# Editing a nanobody against an archaeal Mrr domain protein

A phenylalanine on a loop, beside a helical face of mixed nonpolar and charged residues, marked the binding site. The target was an archaeal type IV restriction endonuclease Mrr domain-containing protein, possibly a single domain of it, and the binder was a nanobody (VHH).

Target sequence: MPFARDVQADFEKRVVSYLERRGYRIFDDRAILKDIFGRSFKAKLVIDSNGAKYILVIKNWKRPVGVNVLARYDIILQRLLHSSHLKPNIRGIIIAAPSFSYSAIAYSERVKNYGIIMMLIDSRQIG

Starting nanobody: DVQLVESGGGLVQPGGSLRLSCAASESISGIPVLAWYRQGPGEQRELVAVITAVGQTDYADSVKGRFTISRDNAKNMVYLLMSNLRPEDTAVYYCNRLRGGPWGQGTQVTVSS

In silico complex, binder last:
Amino acid sequence: MPFARDVQADFEKRVVSYLERRGYRIFDDRAILKDIFGRSFKAKLVIDSNGAKYILVIKNWKRPVGVNVLARYDIILQRLLHSSHLKPNIRGIIIAAPSFSYSAIAYSERVKNYGIIMMLIDSRQIG
Amino acid sequence: DVQLVESGGGLVQPGGSLRLSCAASESISGIPVLAWYRQGPGEQRELVAVITAVGQTDYADSVKGRFTISRDNAKNMVYLLMSNLRPEDTAVYYCNRLRGGPWGQGTQVTVSS
């Protein structure tokens, strides 16, 4: 049986493989971005075949990922999209996890009505 | 598009408090992030506070601990409670969605020593 760290690394590889099959590739594994108030944080970026970039967040948690996680990243993404000098380089966020709560899924669907690209990818899609 | 109307500004002494209100023309329950901005004389508009649809908040460092943003989805209201006001808080305050939309007229806050 693999240790917990080995299981997490295996999940991350599956997520990356899934994204590669969908035309994404890793653009920058250690990007330095700024949050809504200019504080720095590290992020993974992927790029699609059209040159659009996305923040990639991988949460290999036993419990479903909840709405509070999505809301935190929503604030970060809104800062990036609000800043004109960052357009059009970052279009949205991809959050990959084994599962999401119903409230998280509803949240992600609701934010689409306001032009926020927040894609949730769970274990059913990854395989 | 949602219309947002600011009110509650005024003249206060340093150390004073004010509560700003923002009335929305439509339901705000689905708006992912609402915000307060301010623009001082000769300054660019700056972000002051944000609140998500689920009640998570964040603030500019200059106002953290003194300002509190809140939202009341049932009343379609956003609020900014400002405490321990300083002369540098003097500005026109605006409410908007974080992605932007039409700006309202704002509400003037003047902190005069």

All structures and outcomes here were computed predictions, and none came from an assay. Numbering is sequential along each chain, not by an antibody scheme. Each design was made from, and compared with, the best one so far, called the template.

## 1. V50->D

The CDR2 edit V50->D was predicted to destabilize the complex. The valine had grazed target I36, F37 and I75, whereas the aspartate design had no reliable pose. A carboxylate was probably costly to bury beside these nonpolar residues, and V50 stayed.

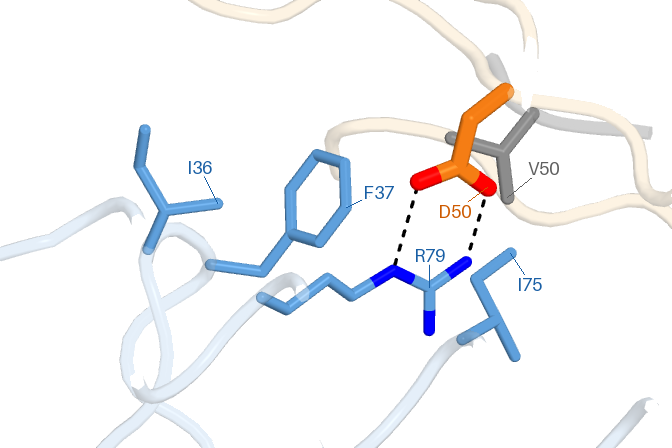
V50->D, with the old side chain in gray, the new one in orange, and target I36, F37, I75 and R79 in blue. Dashes in these pictures mark polar contacts in a single prediction; some don't hold up in repeat predictions, and the text doesn't count them.

## 2. Y59->W

Y59->W, also in CDR2, left predicted affinity about the same and was not kept. The tyrosine had only brushed target F37 and R39. W59 hydrogen-bonded to R39 through its backbone, an interaction that does not require a larger ring.

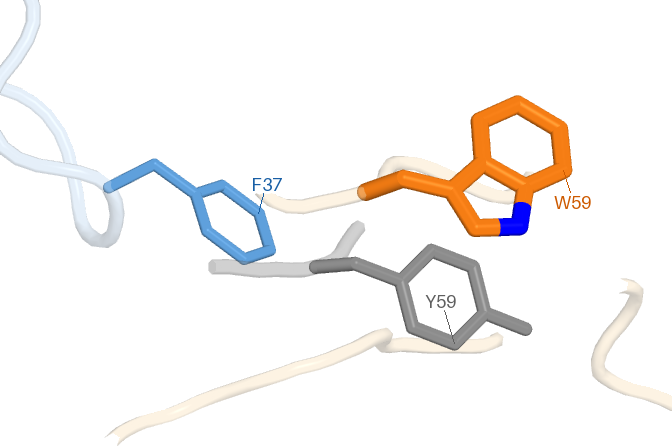
Y59->W beside target F37.

## 3. D58->M

The predicted effect of D58->M in CDR2 was neutral, so the template stood. The aspartate had rested against target F37 and formed a salt bridge with R39, though near the like charge of D35. Methionine touched target F37 and I75, perhaps making up for the salt bridge with nonpolar contact and less repulsion.

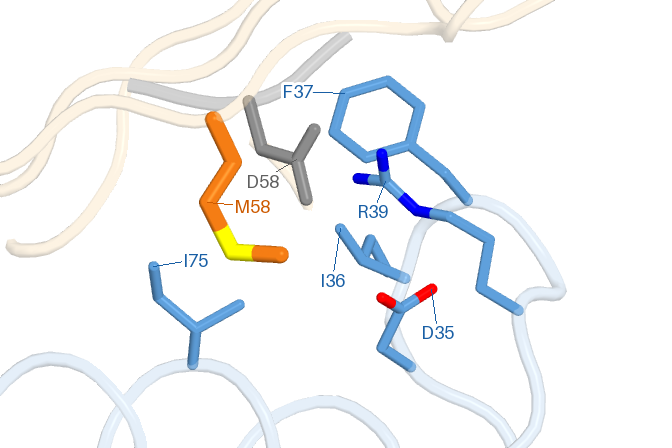
D58->M among target D35, F37, R39 and I75.

## 4. D58->W

D58->W gave a poorer predicted binder and was dropped. No dependable pose emerged, so contacts could not explain the result. Tryptophan may have been too bulky for the space beside target F37.

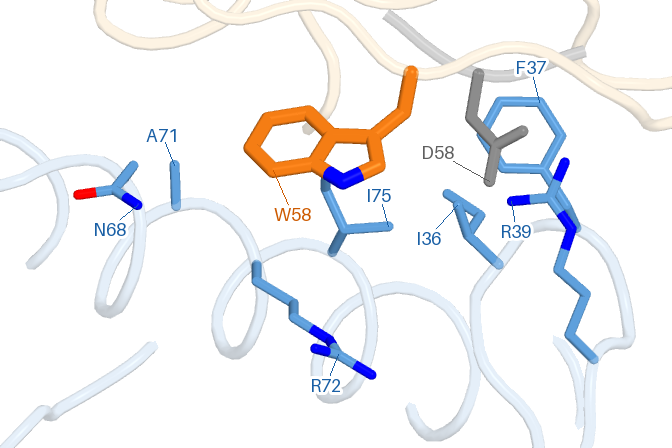
D58->W near target F37, R39, R72 and I75.

## 5. P32->N

Predicted affinity increased with the CDR1 edit P32->N, and this design became the template. Proline had leaned on target V111 and Y114. Asparagine kept the Y114 contact and hydrogen-bonded to target D74, which a proline side chain cannot do. That bond plausibly helped, although contacts also shifted elsewhere, with binder Q56 losing its hydrogen bond to the backbone of target R72.

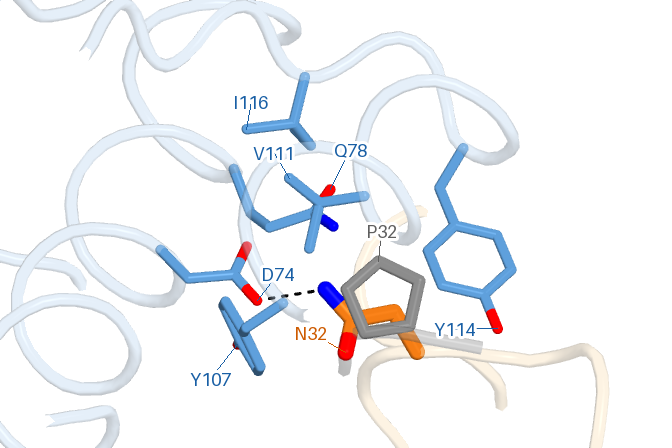
P32->N with target D74, V111 and Y114.

## 6. D58->N

D58->N underperformed in silico and was set aside. Asparagine still touched target F37 but lost the salt bridge to R39. Because it is nearly the shape of aspartate, the result suggested that the charge mattered when no new contact replaced it.

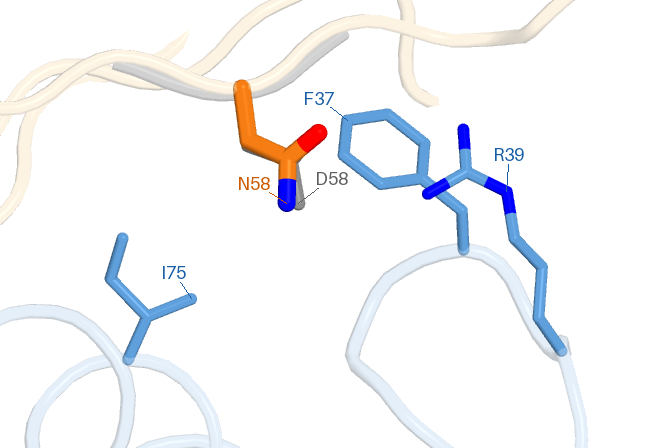
D58->N next to target F37, R39 and I75.

## 7. N32->W

With N32->W, predicted affinity decreased, and N32 was retained. Tryptophan preserved the hydrogen bond to target D74 and spread over Y107, V111 and Y114, but the backbone of binder G30 lost its hydrogen bond to target Y114. The large ring may have gained surface at the expense of how CDR1 sat.

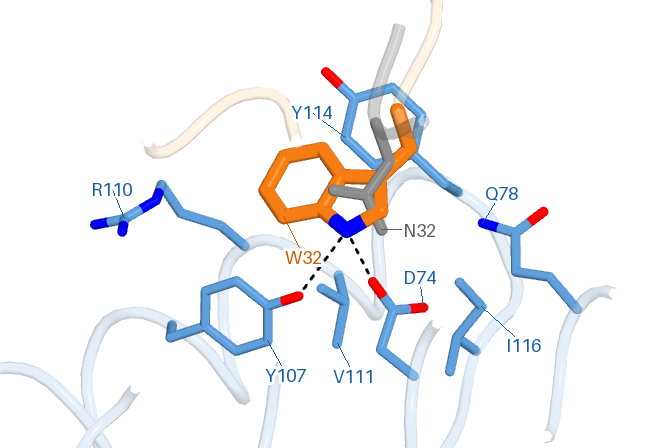
N32->W among target D74, Y107, V111 and Y114.

## 8. D58->L

D58->L was predicted to destabilize the complex severely and was rejected. Leucine traded the salt bridge with target R39 for contact with I75, as methionine had done without penalty on the earlier template. Here, however, binder N32 also lost its bond to target D74, and binder V50 left target F37. The branched side chain may have fitted less easily and shifted the nanobody.

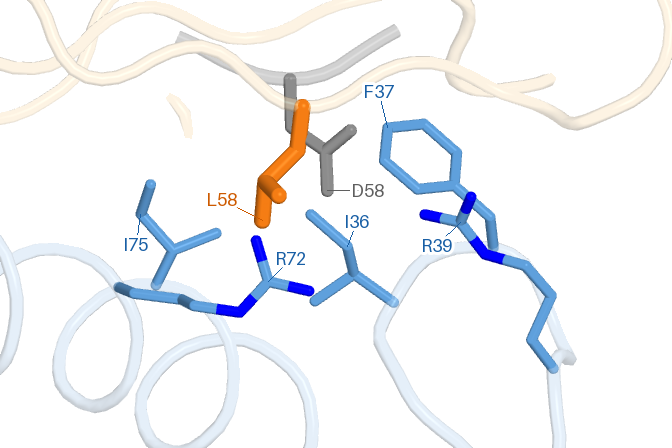
D58->L near target F37, R39 and I75.

## 9. D58->F

D58->F performed on a par with the template in silico and was not adopted. The ring reached target F37, A71, R72 and I75. That broader contact apparently only balanced the losses: the salt bridge and binder Y59's backbone bond to target R39, and binder V50's contacts with target F37 and I75.

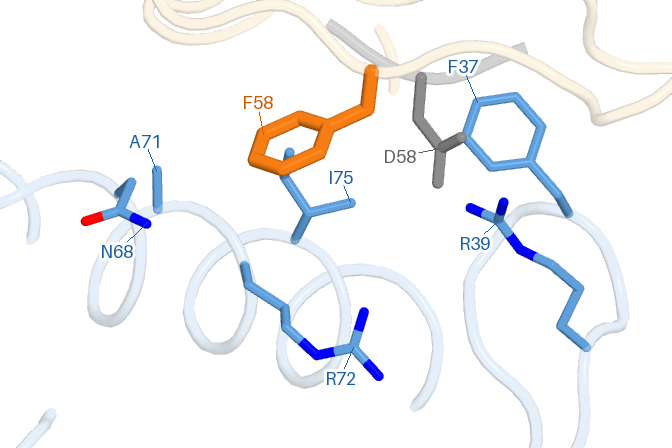
D58->F with target F37, A71, R72 and I75.

## 10. I31->F/N32->L

The predicted effect of I31->F/N32->L in CDR1 was negative, and neither edit was kept. I31 had skimmed target Y114, while F31 found no lasting partner. L32 met target R110 and V111 in place of D74 and Y114. Losing the D74 hydrogen bond was a likely cost, but the edits were not tested separately.

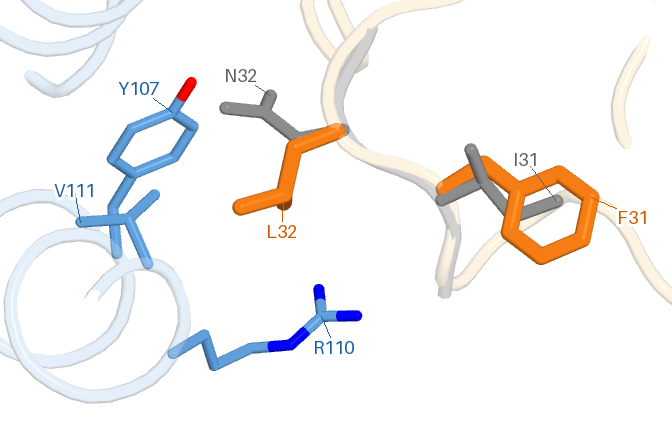
I31->F/N32->L near target Y107, R110 and V111, with the old binder laid onto the new pose.

## 11. Q56->E/R99->F

Q56->E/R99->F was predicted to stabilize the complex, and both edits entered the template. In CDR2, E56 kept glutamine's contact with target A71 and added N68. In CDR3, F99 gave up arginine's hydrogen bond to target H82 but lay against I36, Q78, R79 and H82.

The ring may have covered this patch better, and both edits made the binder less positive near target arginines. Later models of the template also showed E56 in a salt bridge with target R72. Neither edit could be credited alone.

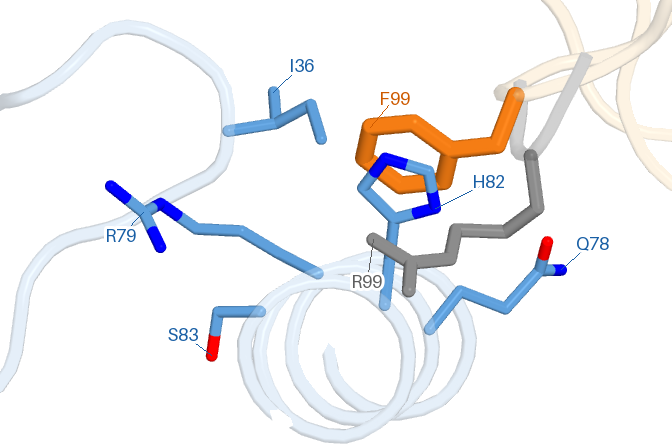
R99->F among target I36, Q78, R79 and H82.

## 12. V33->I

The CDR1 edit V33->I outperformed the template in silico and was carried forward. Valine had scarcely reached target D74, I75 and Q78, whereas isoleucine settled against I75 and Q78. Its extra carbon probably closed a small gap at the helix while preserving valine's beta-branched shape.

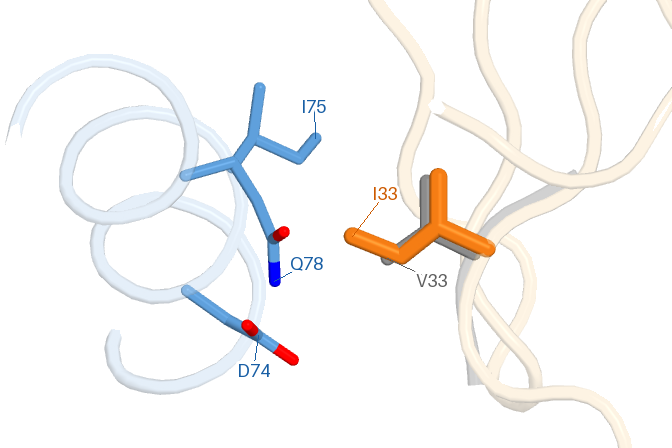
V33->I beside target D74, I75 and Q78.

## 13. T52->Y/V54->M

Predicted affinity decreased sharply with T52->Y/V54->M in CDR2, and the template was unchanged. Y52 kept threonine's contacts with target A71 and I75 and hydrogen-bonded to the A71 backbone. M54 stayed on target Y107 but exchanged V67 for R110. Meanwhile, binder I33 and L98 lost target Q78, and binder E56 lost its close fit against target R72. The larger side chains may together have propped the interface open.

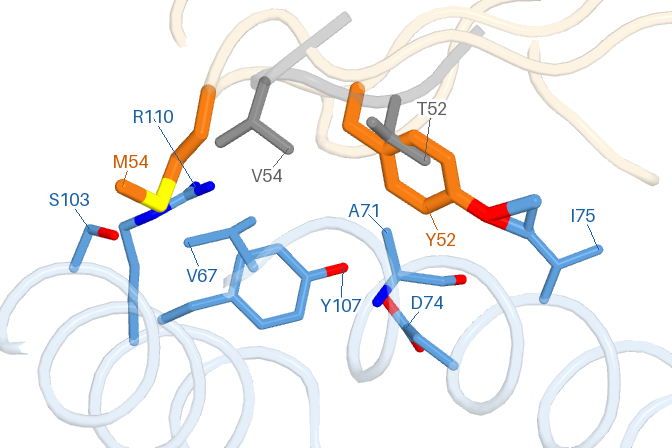
T52->Y/V54->M with target V67, A71, I75, Y107 and R110.

## 14. T52->V/E56->V

T52->V/E56->V made no clear difference to predicted affinity and was not retained. V52 added target Y107 to threonine's contacts, and binder N32 gained a hydrogen bond to that tyrosine. V56 touched target N68, A71 and R72 but lacked the salt bridge to R72. The gains and the loss may have cancelled.

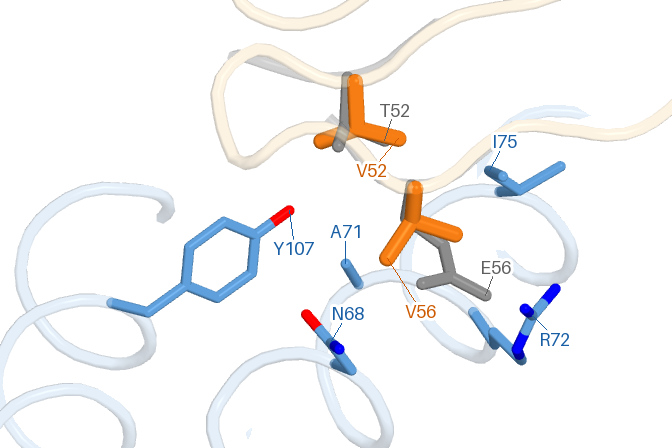
T52->V/E56->V near target N68, A71, R72, I75 and Y107.

## 15. T52->I/D58->Y

T52->I/D58->Y was a much poorer predicted binder and was discarded. I52 met target A71 and I75, as threonine had. Y58 touched target F37 and I75 but gave up aspartate's salt bridges, which by now involved both R39 and R72. Binder I33 and V50 came away from target I75, and I33 from Q78 too. Both lost charge pairing and crowding could have contributed.

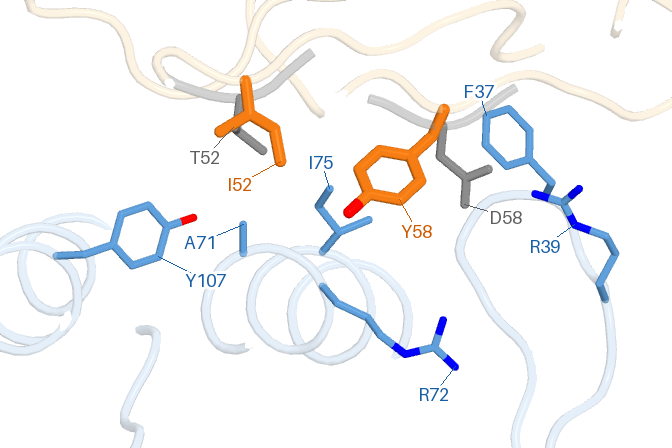
T52->I/D58->Y among target F37, R39, A71, R72 and I75.

## 16. N32->P/F99->R

N32->P/F99->R, which restored the starting residues at both positions, had a strongly negative predicted effect and was not kept. P32 returned to target V111 and Y114 without the bond to D74. R99 touched target Q78, H82 and I116 but lacked phenylalanine's contact with I36. The result agreed with designs 5 and 11, without showing how the cost was divided.

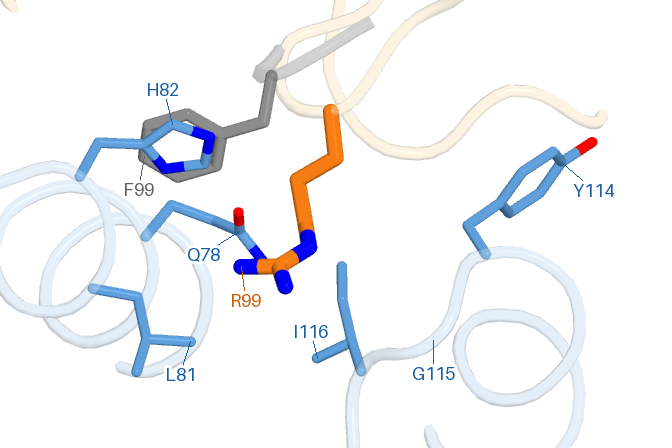
F99->R near target Q78, H82 and I116, with the old binder laid onto the new pose.

## The final design and what the predictions favored

Design 12 was the best overall. It carried P32->N/V33->I/Q56->E/R99->F and was a far better predicted binder than the start, with a confidently modelled interface.

Final nanobody: DVQLVESGGGLVQPGGSLRLSCAASESISGINILAWYRQGPGEQRELVAVITAVGETDYADSVKGRFTISRDNAKNMVYLLMSNLRPEDTAVYYCNRLFGGPWGQGTQVTVSS

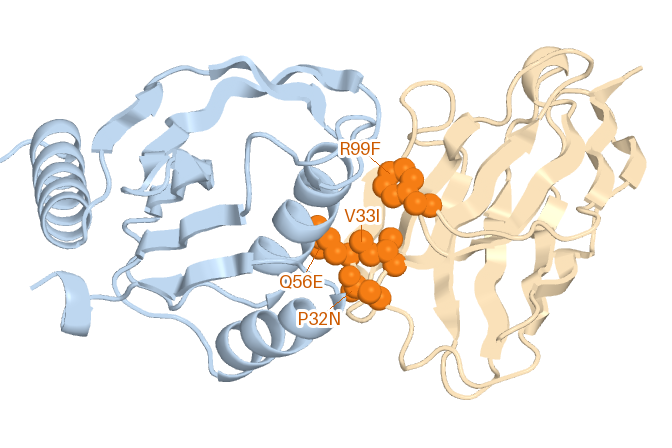
The final complex, with the target in pale blue, the binder in pale orange, and side chains that differ from the start as orange spheres.

The predictions favored a closely fitted, largely nonpolar center. Binder L47, A60 and L98 covered the target's I36 and F37 loop, while binder I33, V50 and T52 surrounded target I75, with isoleucine preferred to valine at 33. Compact residues suited binder positions 52 and 54. An aromatic F99 against target I36, Q78 and H82 was favored in combination with E56.

Around that center, the predictions favored matched polar groups: a small hydrogen-bond donor at binder 32 for target D74, and acidic residues at binder 56, 58 and 61 facing target R39 and R72. The acids were not all indispensable. Methionine or phenylalanine at 58 roughly matched aspartate on earlier templates, and valine at 56 was tolerated alongside V52.

The changes to avoid, by these predictions, were aspartate at binder 50, proline or tryptophan at 32, and asparagine, leucine or tryptophan at 58, along with the pairs I31->F/N32->L, T52->Y/V54->M and T52->I/D58->Y. Larger side chains often gained contacts while their neighbors lost them, so added bulk needed to leave the rest of the interface in place.